# A nanobody on the helical face of an ABM domain protein

An aspartate stood out from a helix on the target, an ABM domain-containing protein from Actinomycetes. It had a glutamate and an asparagine on one side of the site and a leucine close by, so this small area offered both charge and hydrocarbon. A second helical stretch added a patch of alanines. The binder was a nanobody (VHH) of 121 residues.

Target sequence: MSTSQQIRGTARITIHEGRLEEFRRLAARCVEIVRAEEPGTLEYAFYLDADGTHWLVHERYRDSAAGLEHMDNIGALMEELSQVCTMTGEVCGTPSPELRAALEAGGVTVYEPADSAW

Starting nanobody: QVQLVESGGGLVQPGGSLRLSCAASGITSDRYISGWYRQAPGKQRELVARSFFRTITEYADSVKGRFTISRDNDKSTVYLQMNSLKPEDTAVYYCNIILIDFETNTTTESWGQGTQVTVSS

Structure prediction before any mutation:
Amino acid sequence: MSTSQQIRGTARITIHEGRLEEFRRLAARCVEIVRAEEPGTLEYAFYLDADGTHWLVHERYRDSAAGLEHMDNIGALMEELSQVCTMTGEVCGTPSPELRAALEAGGVTVYEPADSAW
Amino acid sequence: QVQLVESGGGLVQPGGSLRLSCAASGITSDRYISGWYRQAPGKQRELVARSFFRTITEYADSVKGRFTISRDNDKSTVYLQMNSLKPEDTAVYYCNIILIDFETNTTTESWGQGTQVTVSS
């Protein structure tokens, strides 16, 4: 699988006071959608700190079309999530024009490849 | 083939409202990016509003709070509600749709022929 087309993302999540259970329920629904509908999502992993107040999500997509498909699939859930947490995010890769425009409109910073050990 | 027809333009006084419609035919799915662009005489075409599927919307700074993009998928129609119109909004307005086929990773971009909006006292 070529890594030159892959899109990597990180979401940083702060849970609103008293809203952790609702966040967990919404996050579980996102995971189910990815499993059922997104063969192009290569990584979709949730991590949390000791008290569950801050979460990270690591995302990896086969290509820009897979990233766009994920955005379309979870769009309604993202609206619900915005009521229970604050999210910021970054993306690494070289997204297509359509994906880049969507990321920028959503406030996601895009980082281009520079140097790597491999 | 996708065809786009805009309607709803016209002459309006400053402070007035218009609703533009973009009727799409030949659309095969709801999985598209839609937008409104405008071009005033002597100027380059500029983005006014864009909707990425049904979730993320983007507006030019000059129209934020005054314009709203929306869609009705049952009618295959994209709208632009324009409120508090100013003379600077005078332009030909164009509808744009980009269909995305996620299996083939292909896009098909379509444009309408435009509708004139004139804001004049």
């Amino acid at each position: 699988m070529s890594t030159s087309q892959q899109i990597r993302g990180t979401a940083r999540i702060t849970i609103h006071e008293g809203r952790l259970e609702e966040f967990r329920r919404l996050a579980a629904r996102c995971v189910e959608i990815v499993r059922a509908e997104e063969p192009g999502t290569l990584e979709y992993a949730f991590y949390l700190d000791a008290d569950g107040t801050h979460w990270l999500v690591h995302e990896r997509y086969r290509d820009s079309a897979a990233g766009l498909e994920h955005m379309d699939n979870i769009g309604a859930l993202m609206e619900e999530l915005s009521q229970v947490c604050t999210m910021t995010g970054e993306v690494c890769g070289t997204p297509s024009p359509e994906l880049r425009a969507a990321l920028e409109a959503g406030g996601v910073t895009v980082y281009e490849p520079a140097d790597s050990a491999w | 083939q996708v065809q786009l027809v805009e309607s709803g333009g016209g002459l309006v006084q400053p402070g007035g409202s218009l609703r533009l419609s973009c009727a799409a035919s030949g659309i095969t799915s709801d999985r598209y990016i839609s937008g409104w662009y405008r071009q005033a005489p002597g100027k380059q075409r500029e983005l006014v509003a864009r909707s990425f599927f049904r979730t993320i919307t983007e507006y030019a700074d000059s129209v934020k709070g005054r314009f709203t993009i929306s869609r009705d998928n049952d009618k295959s129609t994209v709208y632009l509600q324009m409120n508090s119109l100013k003379p600077e909004d005078t332009a030909v307005y164009y509808c744009n749709i980009i269909l995305i086929d996620f299996e083939t990773n292909t896009t098909t971009e379509s444009w309408g022929q435009g509708t004139q909006v004139t804001v004049s006292s």

Residues are numbered sequentially along each chain, not by an antibody scheme. All structures and changes in binding came from computational prediction, and none was measured in the laboratory.

In the starting model, binder R31 in CDR1 formed salt bridges with that aspartate, target D72, and with E69, and hydrogen-bonded to N73. Binder I33 lay against target E98. CDR2 supplied F52, F53, T55, I56 and E58, while CDR3 placed F102 and N105 by target A65. Every mutation below was made in the nanobody, and each mutant was compared with the running best, initially the starting design.

## CDR2 against the helices

The T55S+I98L mutant was predicted to bind about as strongly as the running best. In CDR2, serine kept threonine's contact with target G75, and binder I56 picked up target G106. In CDR3, I98 had only grazed target E98, and leucine made no lasting contact. Both mutations were conservative, and neither was carried forward.

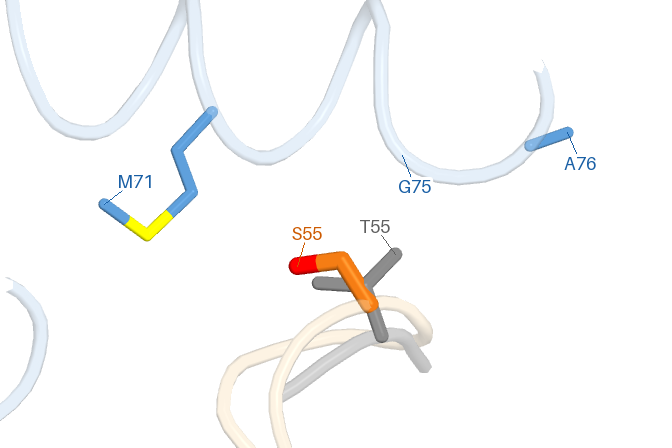
T55S beside target M71, G75 and A76, with the old side chain in gray, the new one in orange and target residues in blue. The close-ups each come from a single predicted structure, whose polar contacts are dashed; the description keeps to bonds found in a majority of the models.

According to the prediction, F52V made the binder far worse at holding the target. The CDR2 phenylalanine had covered target A101, A102 and A105, and with valine the model could not place the binder reliably. Alanines form a low, nonpolar surface that suits a broad ring, and valine was probably too small to span it.

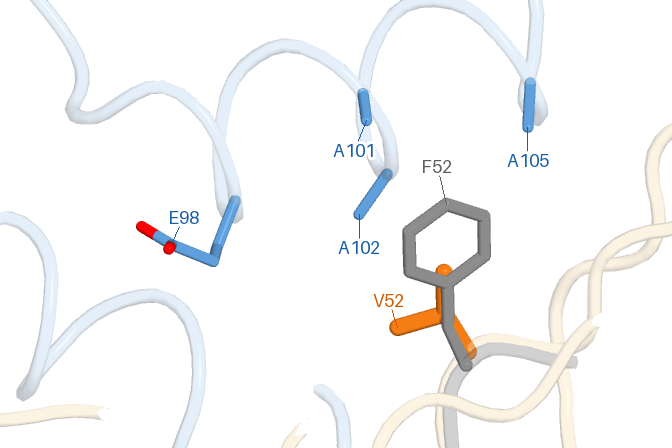
F52V with target E98, A101, A102 and A105.

F53V likely disfavored complex formation, and by a wide margin. This second CDR2 ring had rested against target L68 and D72, whereas the mutant had no dependable binding mode. Valine is also hydrophobic, so the loss suggested that reach or ring shape mattered as well.

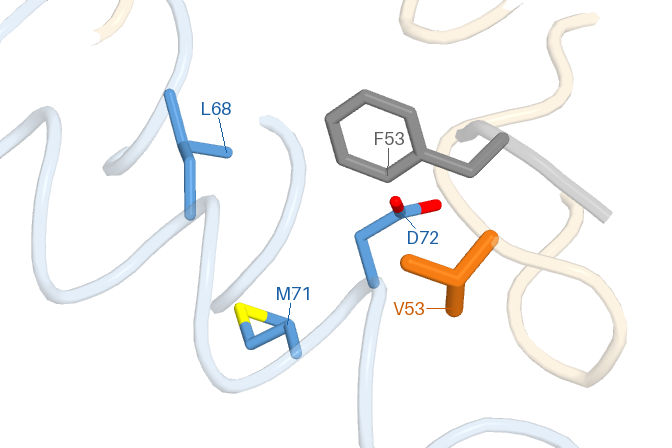
F53V with target L68, M71 and D72.

## The CDR3 loop and the CDR2 flank

The I98P+F102N mutant was expected to bind much less tightly than the running best. Binder F102 had lain across target A65, L68 and E69, while I98 made only a glancing contact. No convincing complex emerged. Proline may have distorted CDR3, or asparagine may have been too polar for the patch, but the two effects could not be separated.

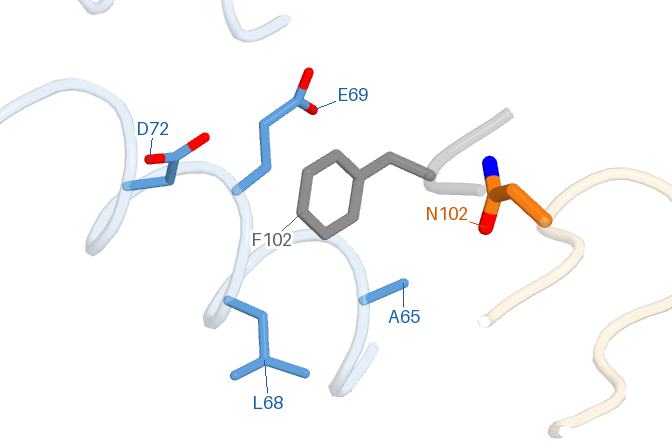
F102N, laid onto the earlier design's pose, with target A65, L68, E69 and D72.

Following E58V, the modelled complex was far less stable. The glutamate, on the flank of CDR2, had touched target A105, and valine still did. The contacts therefore did not explain the loss.

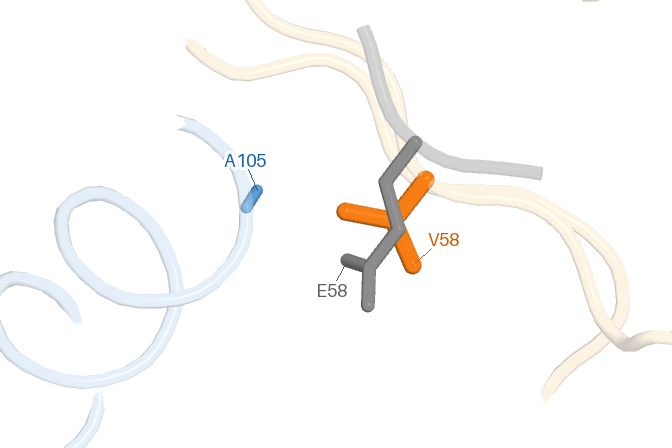
E58V with target A105.

The F102E mutant was computed to bind far less strongly than the running best. The ring that had covered target A65, L68 and E69 was gone, and the binder's placement became uncertain. A carboxylate here would lie against hydrocarbon and beside the like charge of E69, and either could have been costly.

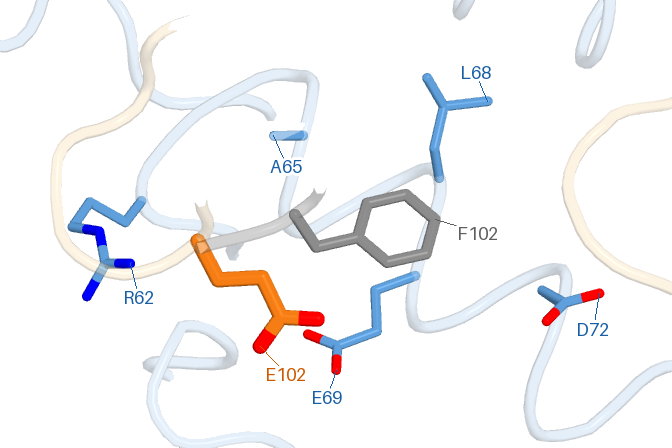
F102E with target R62, A65, L68, E69 and D72.

## CDR1 and the contact at target G75

In the prediction, R31Y+T55L left the binder much worse at holding the target. No trustworthy complex was found. Tyrosine could not reproduce the salt bridges from binder R31 to target E69 and D72, and leucine added bulk where threonine had sat against target G75. Either mutation could have been responsible.

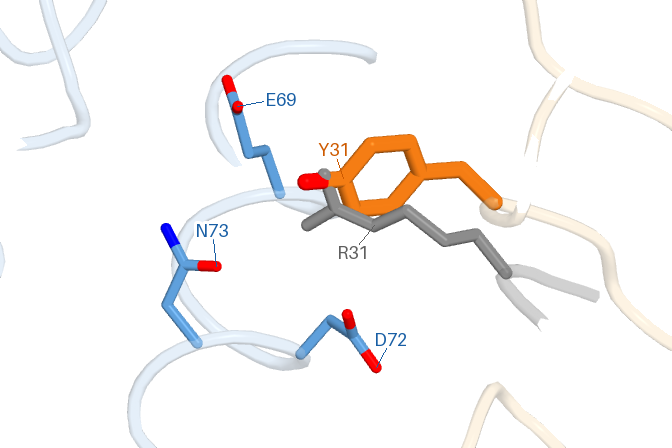
R31Y with target E69, D72 and N73.

I33G+T55I likely worked strongly against complex formation. Glycine removed the CDR1 side chain that had met target E98, while isoleucine replaced the hydroxyl-bearing residue at target G75 with a larger, nonpolar one. The model again settled on no clear arrangement. Glycine lets a partner come close to a helix, so crowding at G75 was plausible, although neither mutation was tested alone.

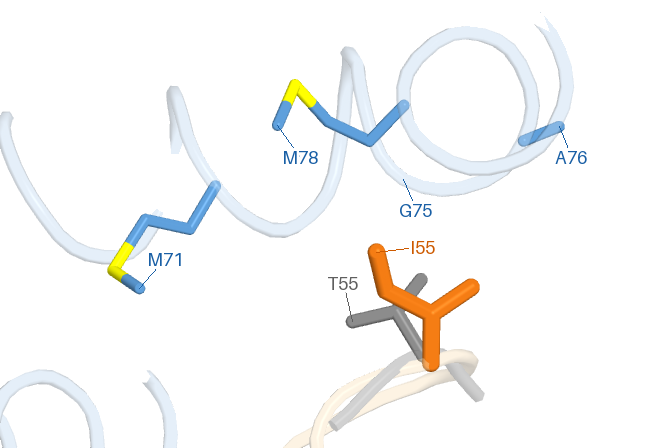
T55I with target M71, G75, A76 and M78.

## Along CDR2

The E58W mutant was predicted to bind less tightly than the running best. Tryptophan kept the contact with target A105, and binder T107 gained one with target E98, so the contacts gave no reason for the decline. The loss was smaller than with valine. Taken together, the two mutants hinted that glutamate's charge or polarity was useful here.

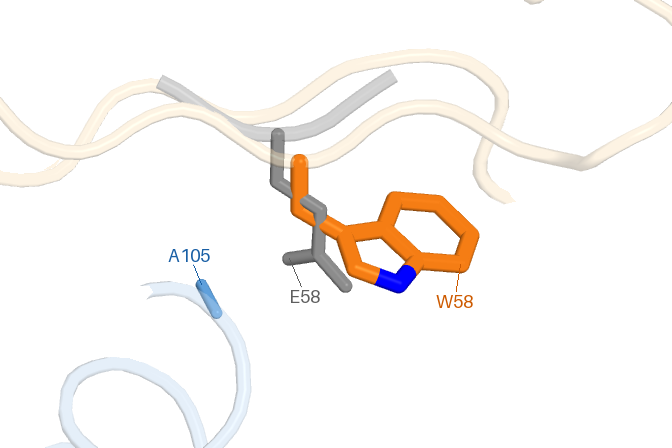
E58W with target A105.

After I56F, the computed complex was about equally stable. Isoleucine had touched target A105, and the larger phenylalanine also reached M71, while binder I98 settled against target E98. The position evidently had room for a ring, but the added contact brought no clear benefit and the mutation was not kept.

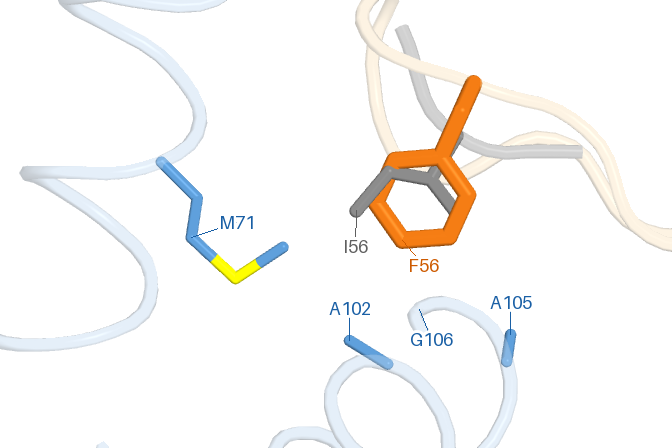
I56F with target M71, A102, A105 and G106.

The F53N mutant was expected to bind far less strongly than the running best. With an amide in place of the ring that had met target L68 and D72, no reliable complex was modelled. Asparagine could in principle donate a hydrogen bond to D72, but it offers little to a leucine. Like valine, it probably lacked the broad nonpolar face that this spot needed.

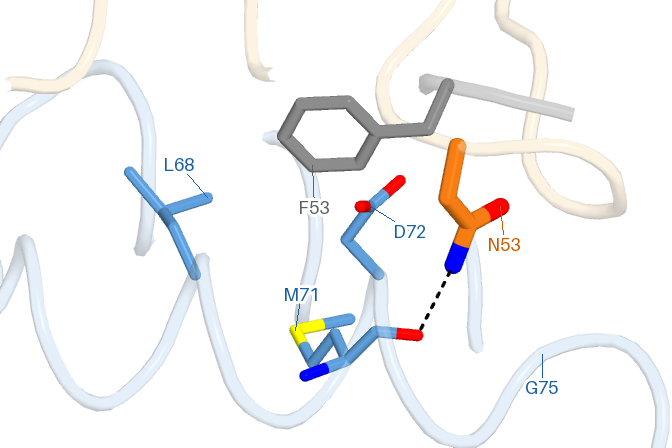
F53N with target L68, M71, D72 and G75.

## CDR3 beside target A65

According to the prediction, F102I made the binder no better or worse at holding the target, and it was not retained. Isoleucine kept the contacts with target A65 and E69, lost L68 and gained a backbone hydrogen bond to target R62. Binder I100 now met target A65 and L68, and binder I98 met target E98. The loop appeared to compensate for the missing ring by engaging other residues.

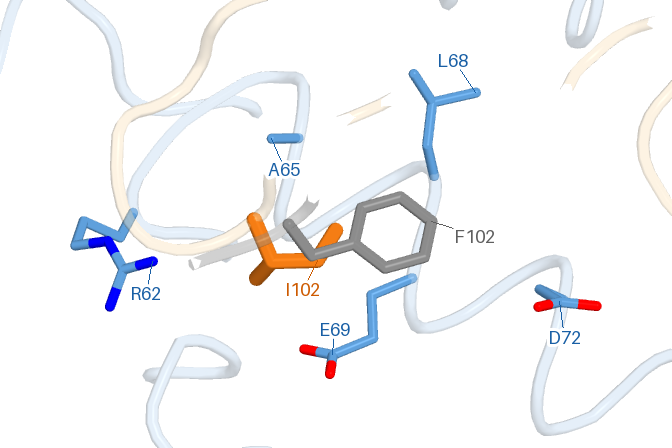
F102I with target R62, A65, L68, E69 and D72.

F102V likely favored complex formation, and this mutant became the running best. Valine also gave up target L68, stayed against A65 and E69, and made the backbone hydrogen bond to R62. Binder I100 reached target A65, binder I98 reached target E98, and binder R31 added a hydrogen bond to the backbone of target E69. A compact nonpolar residue may have let the loops seat more closely, though the similar contacts did not fully explain its advantage over isoleucine.

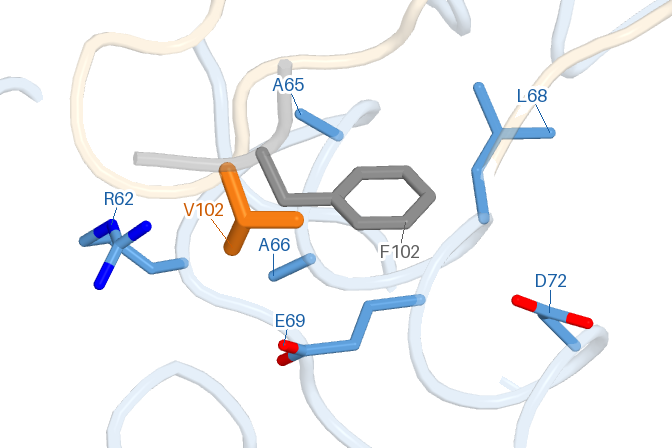
F102V with target R62, A65, A66, L68, E69 and D72.

## The alanine patch and the acidic residues

With F52K added, the complex was predicted to bind much less tightly than the running best. The ring had covered target A101, A102 and A105, and the lysine mutant could not be positioned with confidence. Lysine is long, but it is narrow and charged. Together with the valine result, this pointed to a need for a wide, uncharged surface over the alanines.

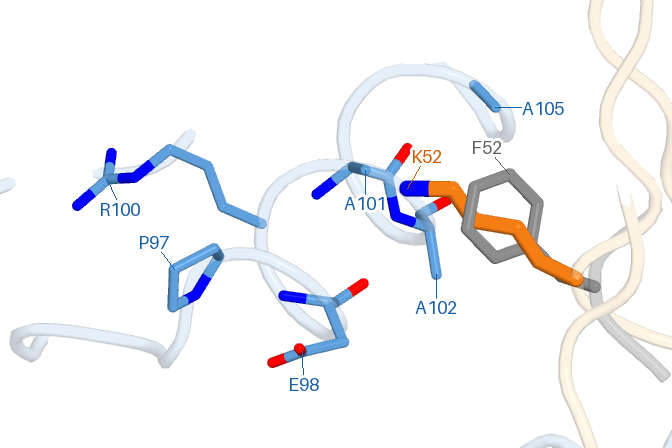
F52K, laid onto the earlier design's pose, with target P97, E98, R100, A101, A102 and A105.

Following R31S, the modelled complex was far less stable. The arginine had lain along target E69, formed salt bridges with E69 and D72, and hydrogen-bonded to N73 and the E69 backbone. With serine, no credible binding mode remained. A short, neutral side chain can neither span these partners nor balance their charge, which suggested that R31 was an anchor and that its loss could also account for the earlier R31Y+T55L result.

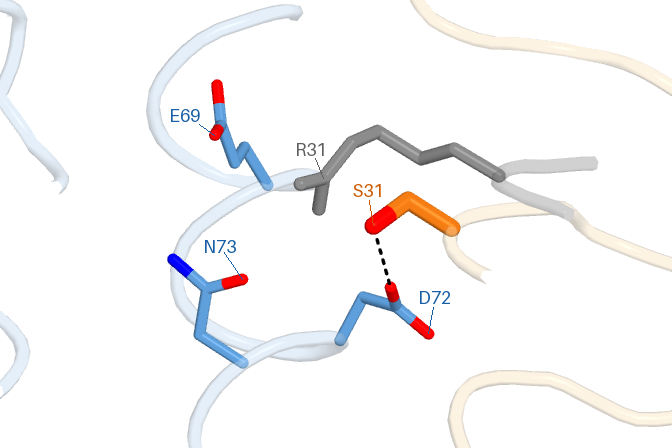
R31S with target E69, D72 and N73.

The R54S mutant was computed to bind more strongly than the running best, and replaced it. In the F102V design, this CDR2 arginine had formed a salt bridge with target D72, whereas serine made no persistent contact. The contacts alone did not explain the gain. Binder R31 already paired with D72, so a second arginine may have cost more in desolvation and lost mobility than it returned.

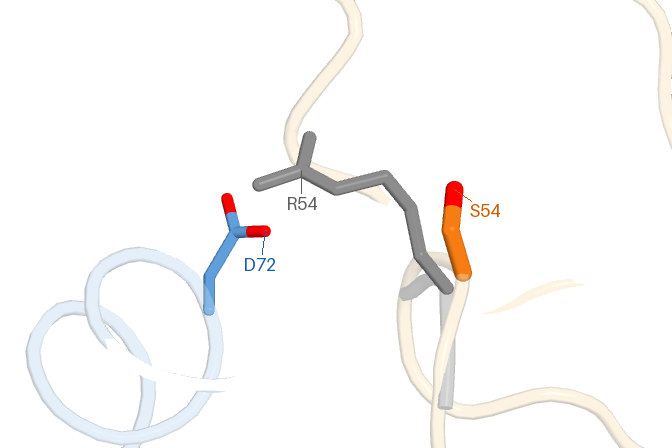
R54S with target D72.

In the prediction, E103P+T107S made the binder better at holding the target, and both CDR3 mutations were kept. Neither glutamate nor proline at binder position 103 made a lasting target contact. At position 107, threonine's packing against target E98 gave way to a hydrogen bond from serine. That bond may have helped, as may a stiffer loop or one less negative charge near an acidic surface, but no mutant separated these effects.

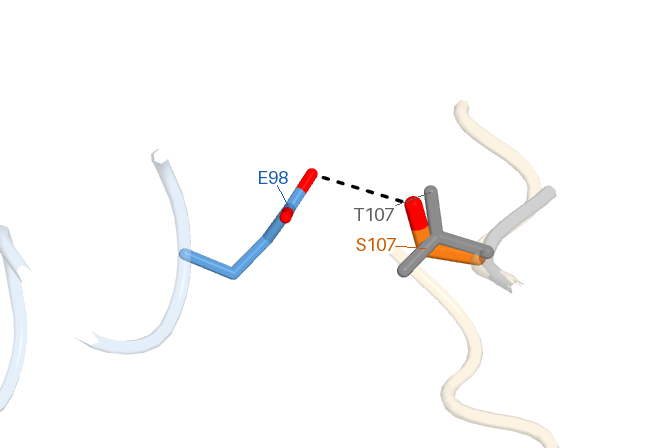
T107S with target E98.

## What the target wants from a binder

The best design overall carried R54S+F102V+E103P+T107S. It had a confidently modelled interface and was predicted to bind far better than the starting nanobody.

Final nanobody: QVQLVESGGGLVQPGGSLRLSCAASGITSDRYISGWYRQAPGKQRELVARSFFSTITEYADSVKGRFTISRDNDKSTVYLQMNSLKPEDTAVYYCNIILIDVPTNTSTESWGQGTQVTVSS

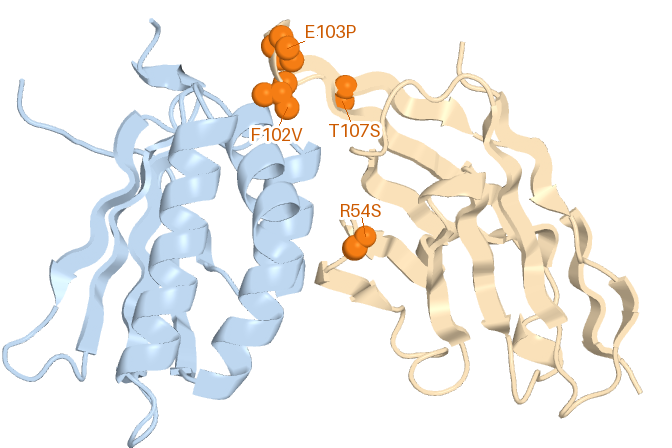
The whole final complex, with the target in pale blue, the binder in pale orange and the side chains that differ from the start as orange spheres.

The predictions favored an interface carried by three binder residues: a long, positive arginine at 31 for target E69, D72 and N73, a broad nonpolar ring at 52 over target A101, A102 and A105, and another at 53 against target L68 and D72. At binder position 102 they favored a nonpolar residue, with compact valine the best of those tried. Around it, binder I100 covered target A65 and L68, and binder N105 met target D63 and A65. Target E98 accepted packing from binder I33 and I98 and a hydrogen bond from S107, which arrived together with P103.

At the margins, the predictions favored serine over arginine at binder position 54 and retention of glutamate at 58. They tolerated isoleucine or phenylalanine at 56 and threonine or serine at 55, where larger residues appeared only in unfavorable double mutants. They argued against shrinking either CDR2 ring or making it polar, removing the charge at 31, placing an acid at 102, and putting a hydrophobic residue at 58.